The target was an Ig-like domain-containing protein from Fusarium: MSSLPKHFIIVVNGQHVTKPENDRDEIRPAQVGEKPATFELNENRLISGDWAMGCSKLEGQVPGTRTPSLAVFWFRRGQAEELYPVYLKEGDNGPQLRFACNPVDEEGRPLAVLNKQLLCYTSDNSEPGATVEIVPSED

The starting nanobody, numbered sequentially along its chain, was: EVQLVESGGGLVQPGRSLTLSCAASGFISSIVFVGWYRQAPGKQRELVAAIIEEYDTYADSVKGRFTISRDNAKNSIYLQMNSLRPEDTALYYCAAVGAEHPALYWGQGTQVTVSS

Folding the sequences together gives this model.
Amino acid sequence: MSSLPKHFIIVVNGQHVTKPENDRDEIRPAQVGEKPATFELNENRLISGDWAMGCSKLEGQVPGTRTPSLAVFWFRRGQAEELYPVYLKEGDNGPQLRFACNPVDEEGRPLAVLNKQLLCYTSDNSEPGATVEIVPSED
Amino acid sequence: EVQLVESGGGLVQPGRSLTLSCAASGFISSIVFVGWYRQAPGKQRELVAAIIEEYDTYADSVKGRFTISRDNAKNSIYLQMNSLRPEDTALYYCAAVGAEHPALYWGQGTQVTVSS
């Protein structure tokens, strides 16, 4: 039996996942940086304050489009339905967040990073995965 | 509303180069995603290259040969295609997402044909 902390930060290859601080945007690419975002996972929605994070349904608007990766985005929380769900899965080394990448994806993909941009690879190619750590947050 | 218009397609011999352009009309002050997609006859549409903020990514089949770029002053997105192969023959589309309105905008496409 594994449990995700109620509030946590996410560290990818030693860098924190950061939250947008712009108050005008509705969508931002998700990135790593210095200031950590504090998350909770509620009903398969990965939430930080007024933002939700996940793979965007916008990139999949054309059925049958093949992409090797999907960027991870922040959407305002009220638009979280435009994101695919994020699942909690038990892994050998504790809980894992798995990002759905299409409408029928029940398994999800682990979070990865290219440069500073968070993304999920959609192919079964063995791309080197990122090291993803979930760290409890008290505040 | 944003409109995207591609140009620069054509018939070229293998090994040659082309530059595709995508002109955006309407104001996209904060483009958070731009991409080039292609669809060959009888195949699925695929992502060729994308820019997400200041970072780019490429399909494996075009890495090292294609370069995506953008010119914010001209509201334009480019795809430089070098060392073209017959397998690159397709209808090429540009697409964009702006930060202030969650919608994906598509162009009408420009044909690239690589043939002897």

All structures and outcomes here were computed rather than measured, and real binding may differ.

The first mutant combined Ala99Leu and Glu100Lys in the binder's CDR3, and predicted binding was reduced. Ala99 had rested against target Asp25, with backbone hydrogen bonds to target Glu26 and Ile27, while Glu100 only grazed Glu26. The mutant could not be placed reliably. Leucine may have crowded that backbone pairing, though the charge reversal could also have mattered.

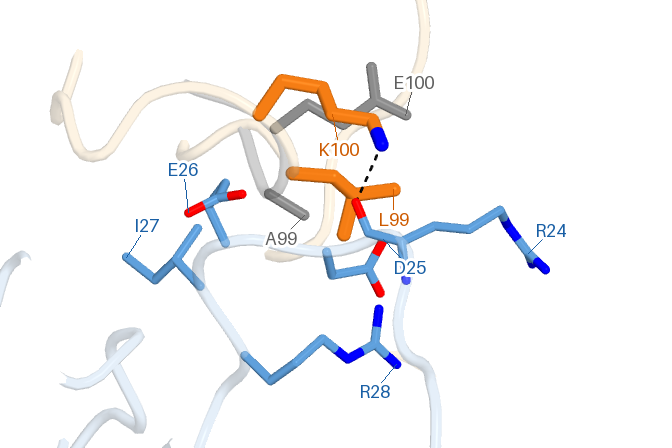
Ala99Leu and Glu100Lys near target residues Arg24 to Arg28, with old side chains in gray, new ones in orange and the target's in blue. Here and below, any dashes link polar atoms that lie close in one sampled model; the text goes by what most predictions agree on, which may be fewer bonds.

Pairing Tyr55Gln in CDR2 with Ala99Lys gave a much poorer predicted binder than the starting design. Tyr55 had lain against target Asn115 and Lys116. With no dependable structure to inspect, losing that ring and forcing a long side chain into position 99 were both plausible causes. Any attraction between the new lysine and target Asp25 was evidently not enough.

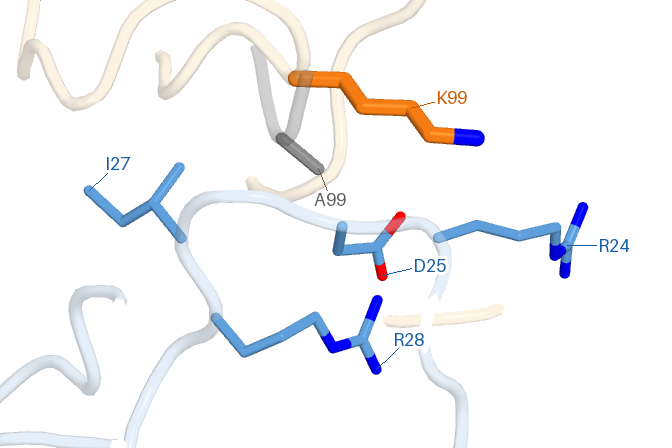
Ala99Lys beside target Arg24, Asp25, Ile27 and Arg28.

Ala103Ile, alone in CDR3, ranked lower than the start. Alanine and isoleucine each just brushed target Leu58, so the extra hydrophobic bulk bought no packing. The contacts did not explain the decline.

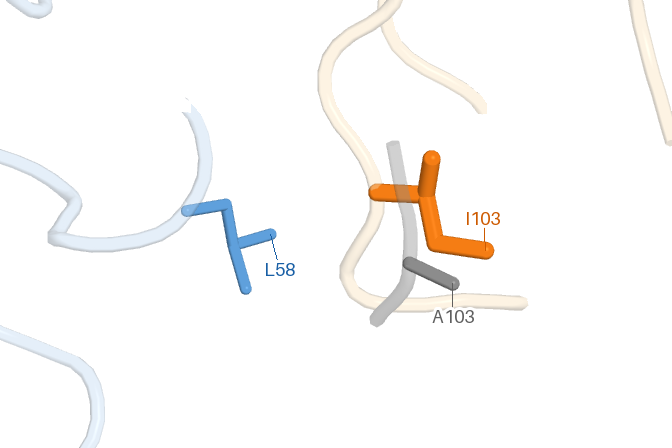
Ala103Ile next to target Leu58.

Thr57Ser in CDR2 together with Ala99Tyr was computed to be unfavorable. Thr57 had made only glancing contact with target Leu114, and the mutant's position on the target was uncertain. Another bulky replacement for Ala99 suggested limited room where the two backbones met, although each such replacement had come with a second mutation.

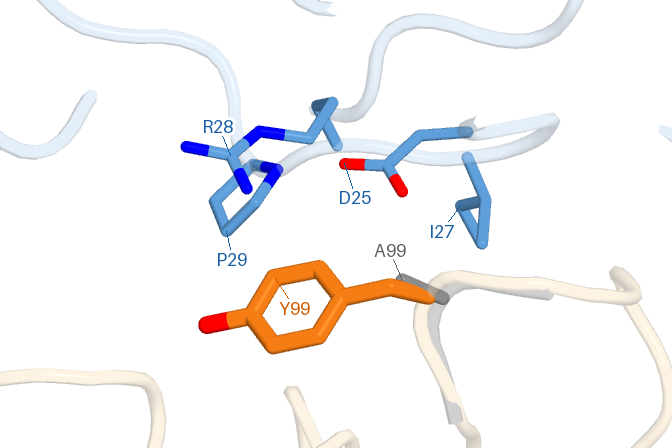
Ala99Tyr with target Asp25, Ile27, Arg28 and Pro29.

With Val32Ala in CDR1 and Asp56His in CDR2, predicted binding was greatly reduced. Val32 had nestled against Arg28 and Pro29 on a target strand, whereas Asp56 hardly reached target Leu114. Trimming the valine may have removed useful nonpolar packing, but no trustworthy complex emerged to confirm it.

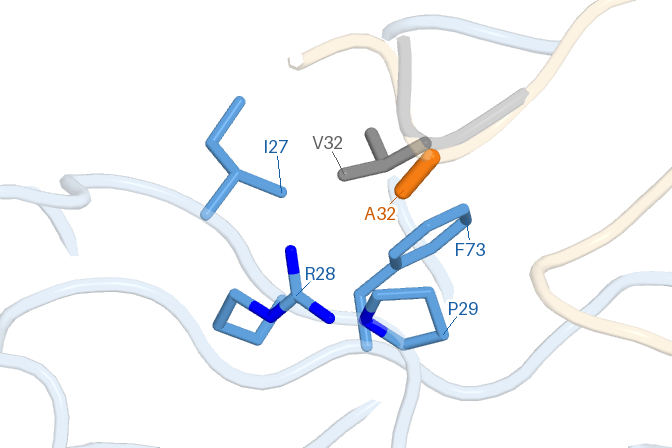
Val32Ala laid onto the earlier design's pose, near target Ile27, Arg28, Pro29 and Phe73.

The mutant carrying Ile52Thr and Ala103Asp was expected to be a much weaker binder. In CDR2, Ile52 had spanned target Pro29 and Gln117. Threonine offered less hydrophobic surface, and aspartate would have brought a charge near target Leu58. Either could have been costly, and the binding geometry was left unresolved.

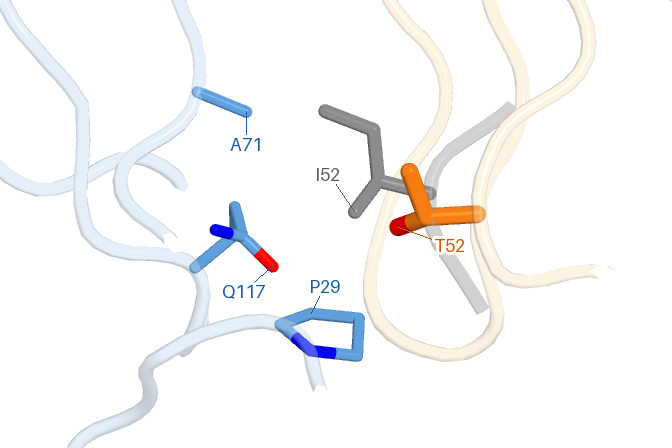
Ile52Thr superimposed on the earlier design's pose, with target Pro29, Ala71 and Gln117.

Phe33Ile with Pro102Glu ranked far lower than the start, which was still the current lead. Phe33 in CDR1 had met target Phe73, and Pro102 in CDR3 had sat against target Ile27 and Phe75. No clear binding mode was found, perhaps because one mutation removed an aromatic pairing while the other put a carboxylate against a nonpolar patch.

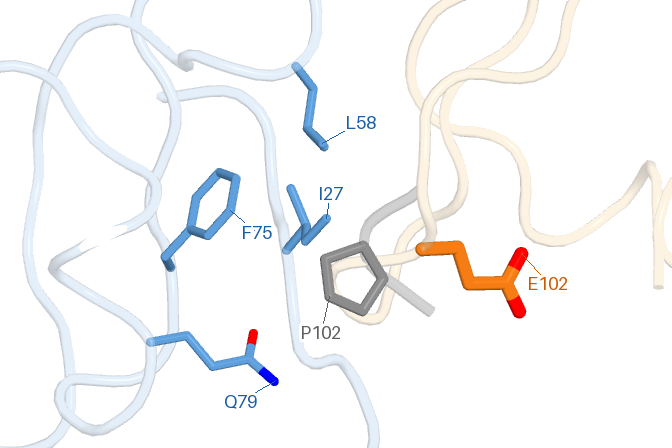
Pro102Glu laid onto the earlier design's pose, among target Ile27, Leu58, Phe75 and Gln79.

Thr57Tyr with Pro102Val improved predicted binding. Where threonine had skimmed target Leu114, Tyr57 reached target Leu70. Val102 kept proline's contacts with target Ile27 and Phe75 and added Leu58, Gln79 and Glu82. The binder's Tyr55 also left target Asn115 for Leu114, Gln117 and Leu119. Fuller coverage of hydrophobic surface probably helped, though neither mutation could be credited alone. Both were carried forward in the current lead.

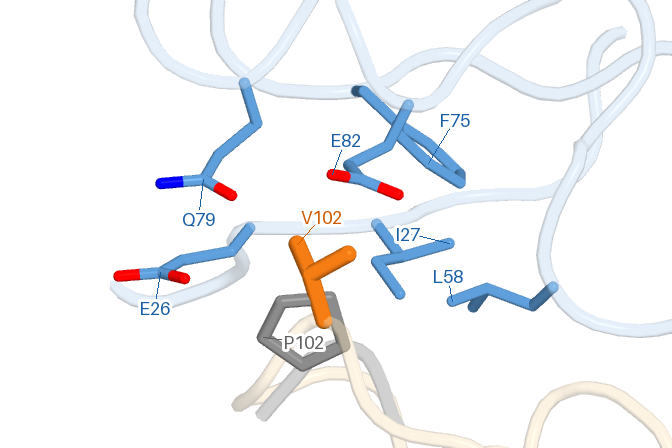
Pro102Val among target Glu26, Ile27, Leu58, Phe75, Gln79 and Glu82.

On that background, Glu54His and Tyr55Val in CDR2 made a better predicted binder. Glu54 had lightly touched target Asn115 and Lys116, and histidine found no lasting partner. Val55 gave up tyrosine's contacts with target Leu70 and Leu119, retained Leu114 and Gln117, and picked up Asn115. Elsewhere, binder Gln44 gained a hydrogen bond to the backbone of target Arg66, while binder Val97 lost target Leu58. A compact residue at 55 may have let the nanobody settle better, or removing the charge at 54 may have helped. This mutant became the current lead.

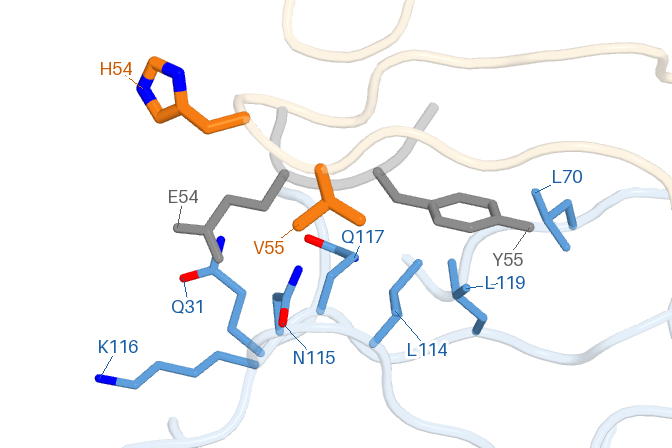
Tyr55Val and Glu54His near target Leu70, Leu114, Asn115, Lys116, Gln117 and Leu119.

Glu53Gly plus Ala99Ser was computed to be strongly unfavorable. Glu53 in CDR2 had formed a salt bridge with target Arg28 and leaned on Pro29, whereas glycine scarcely met target Pro29 and Gln117. Ser99 preserved the backbone pairing and even added a hydrogen bond to target Asp25. The missing salt bridge was therefore the likelier cause, although binder Gln44 also lost its hydrogen bond.

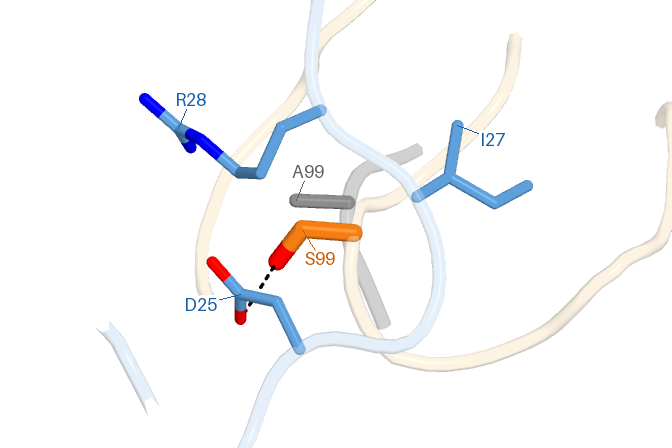
Ala99Ser beside target Asp25, Ile27 and Arg28.

Val32Pro and Val55Ile together sharply reduced predicted binding. In the current lead, Val32 touched target Pro29, and Val55 fitted against target Leu114, Asn115 and Gln117. The mutant had no convincing placement. Proline might have distorted CDR1, or isoleucine's extra carbon might have spoiled the fit of CDR2.

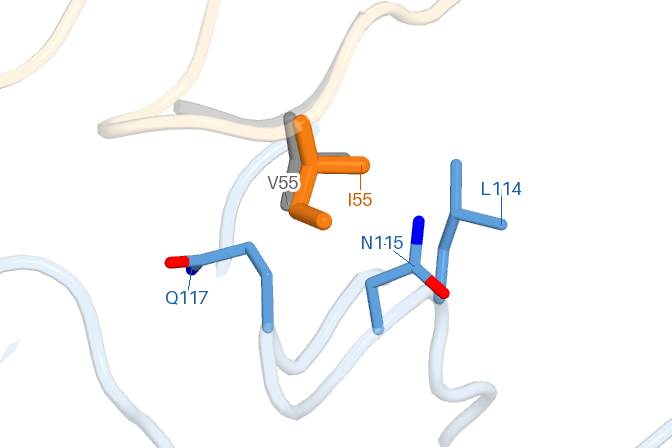
Val55Ile overlaid on the earlier design's pose, with target Leu114, Asn115 and Gln117.

Combining Tyr57Leu with Val102Ser produced a far poorer predicted binder. Leu57 exchanged tyrosine's contacts with target Leu70 and Tyr121 for Leu114. Ser102 lost valine's broad packing and only skirted target Glu26 and Ile27, suggesting that it was too small and polar for the site. Hydrogen bonds from the binder's framework, Gln44 to target Arg66 and Arg45 to target Thr67, disappeared as well.

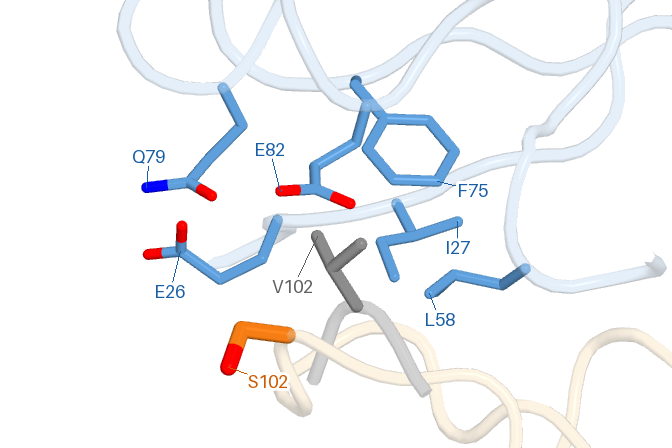
Val102Ser with target Glu26, Ile27, Leu58, Phe75, Gln79 and Glu82.

The CDR3 pair Val102Arg and Leu104Thr ranked lower than the current lead. Arg102 formed salt bridges with target Glu81 and Glu82 but abandoned Ile27, Leu58, Phe75 and Gln79. Leu104 had covered Leu58 and Glu59 on a target helix; threonine stayed against Leu58 and hydrogen-bonded to its backbone, but lost Glu59. The new polar interactions apparently did not repay the lost packing.

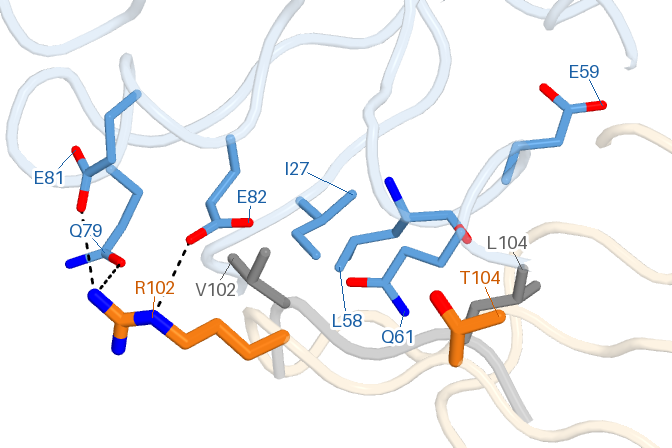
Val102Arg and Leu104Thr near target Ile27, Leu58, Glu59, Gln79, Glu81 and Glu82.

With Val32Trp and Val102Phe, the nanobody was expected to be a far weaker binder. Both valines had already been in contact with the target, Val32 at Pro29 and Val102 at the patch around Ile27 and Phe75. Large rings may have overfilled these sites, but the modelled complex was too uncertain to tell.

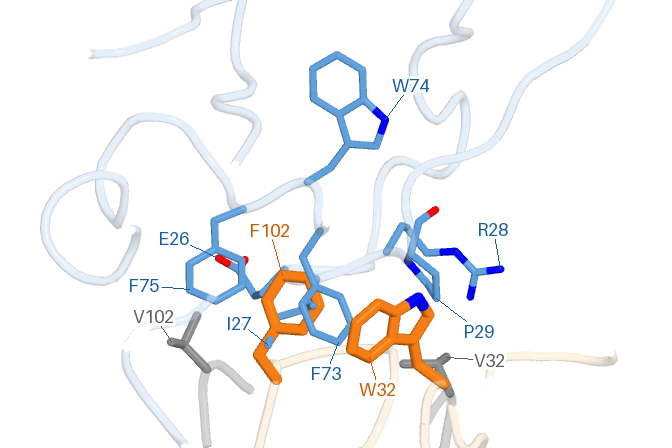
Val102Phe and Val32Trp laid onto the earlier design's pose, near target Ile27, Arg28, Pro29, Phe73 and Phe75.

Val55Tyr with Tyr57Leu ranked far lower. Tyr55 again lay on target Leu114, Gln117 and Leu119, but Leu57 met target Pro68 instead of Leu70 and Tyr121, and the whole nanobody shifted. Binder Phe33 moved from target Phe73 to Glu59, binder Glu100 approached the like-charged target Asp25, and framework contacts with target Arg66 and Thr67 were lost. Both mutants containing Leu57 had fared badly, which argued for tyrosine there without isolating its effect.

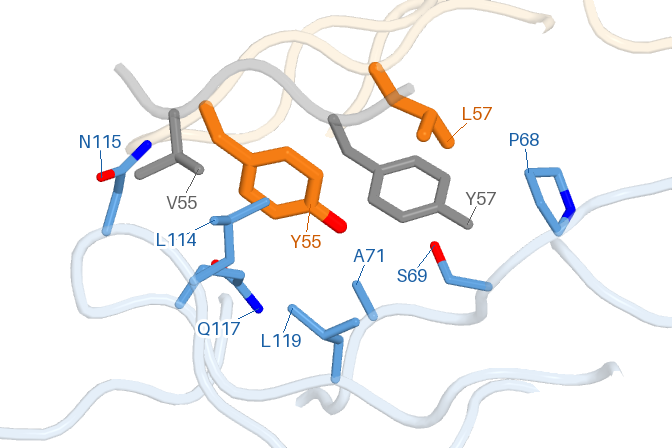
Val55Tyr and Tyr57Leu with target Pro68, Ala71, Leu114, Asn115, Gln117 and Leu119.

Leu104Phe, alone in CDR3, greatly improved predicted binding. Phenylalanine kept leucine's contacts with target Leu58 and Glu59 and extended to Ser56 and Phe73. Binder Tyr37 gained packing and a hydrogen bond with target Glu59, and binder Glu53 reached target Gln117. In exchange, binder Ala99 lost its packing against target Asp25, and Val102 lost target Ile27 and Leu58. The ring probably filled the space between the target's helix and its Phe73 strand better than leucine had. This mutation was kept.

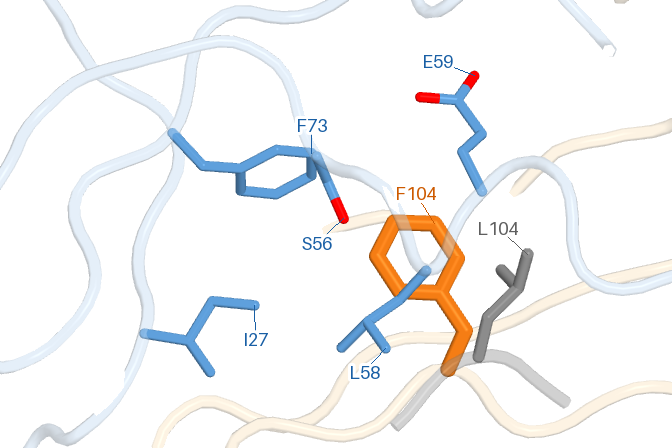
Leu104Phe among target Ile27, Ser56, Leu58, Glu59 and Phe73.

That mutant was the best of the series and ranked far higher than the start. It carried Glu54His, Tyr55Val, Thr57Tyr, Pro102Val and Leu104Phe: EVQLVESGGGLVQPGRSLTLSCAASGFISSIVFVGWYRQAPGKQRELVAAIIEHVDYYADSVKGRFTISRDNAKNSIYLQMNSLRPEDTALYYCAAVGAEHVAFYWGQGTQVTVSS

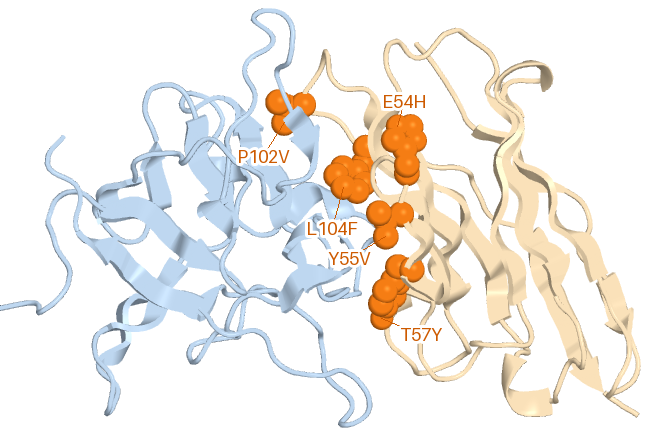
The whole final complex, with the target in pale blue, the binder in pale orange and side chains that differ from the start as orange spheres.

Against this target, the predictions favored hydrophobic side chains sized to their sites. The clearest case, supported by a single mutation, was phenylalanine at binder position 104, against target Leu58, Glu59 and Phe73. Paired mutations pointed, less firmly, to valine at 102 beside target Phe75, valine at 55 against target Leu114 and Gln117, and tyrosine at 57 on target Leu70. They also supported keeping binder Val32 and Ile52 around target Pro29, and binder Phe33 against target Phe73.

Around that packing, the favored design held a few polar anchors: an acidic residue at binder 53 for target Arg28, a small alanine at 99 where the backbone paired with target Glu26 and Ile27, and framework hydrogen bonds from Tyr37 to target Glu59 and from Arg45 to target Thr67. The predictions argued against bulk at binder 99, large rings at 32 and 102, leucine at 57, and isoleucine or aspartate at 103. They also disfavored trading nonpolar packing at 52, 102 or 104 for polar or charged groups, even where new salt bridges formed.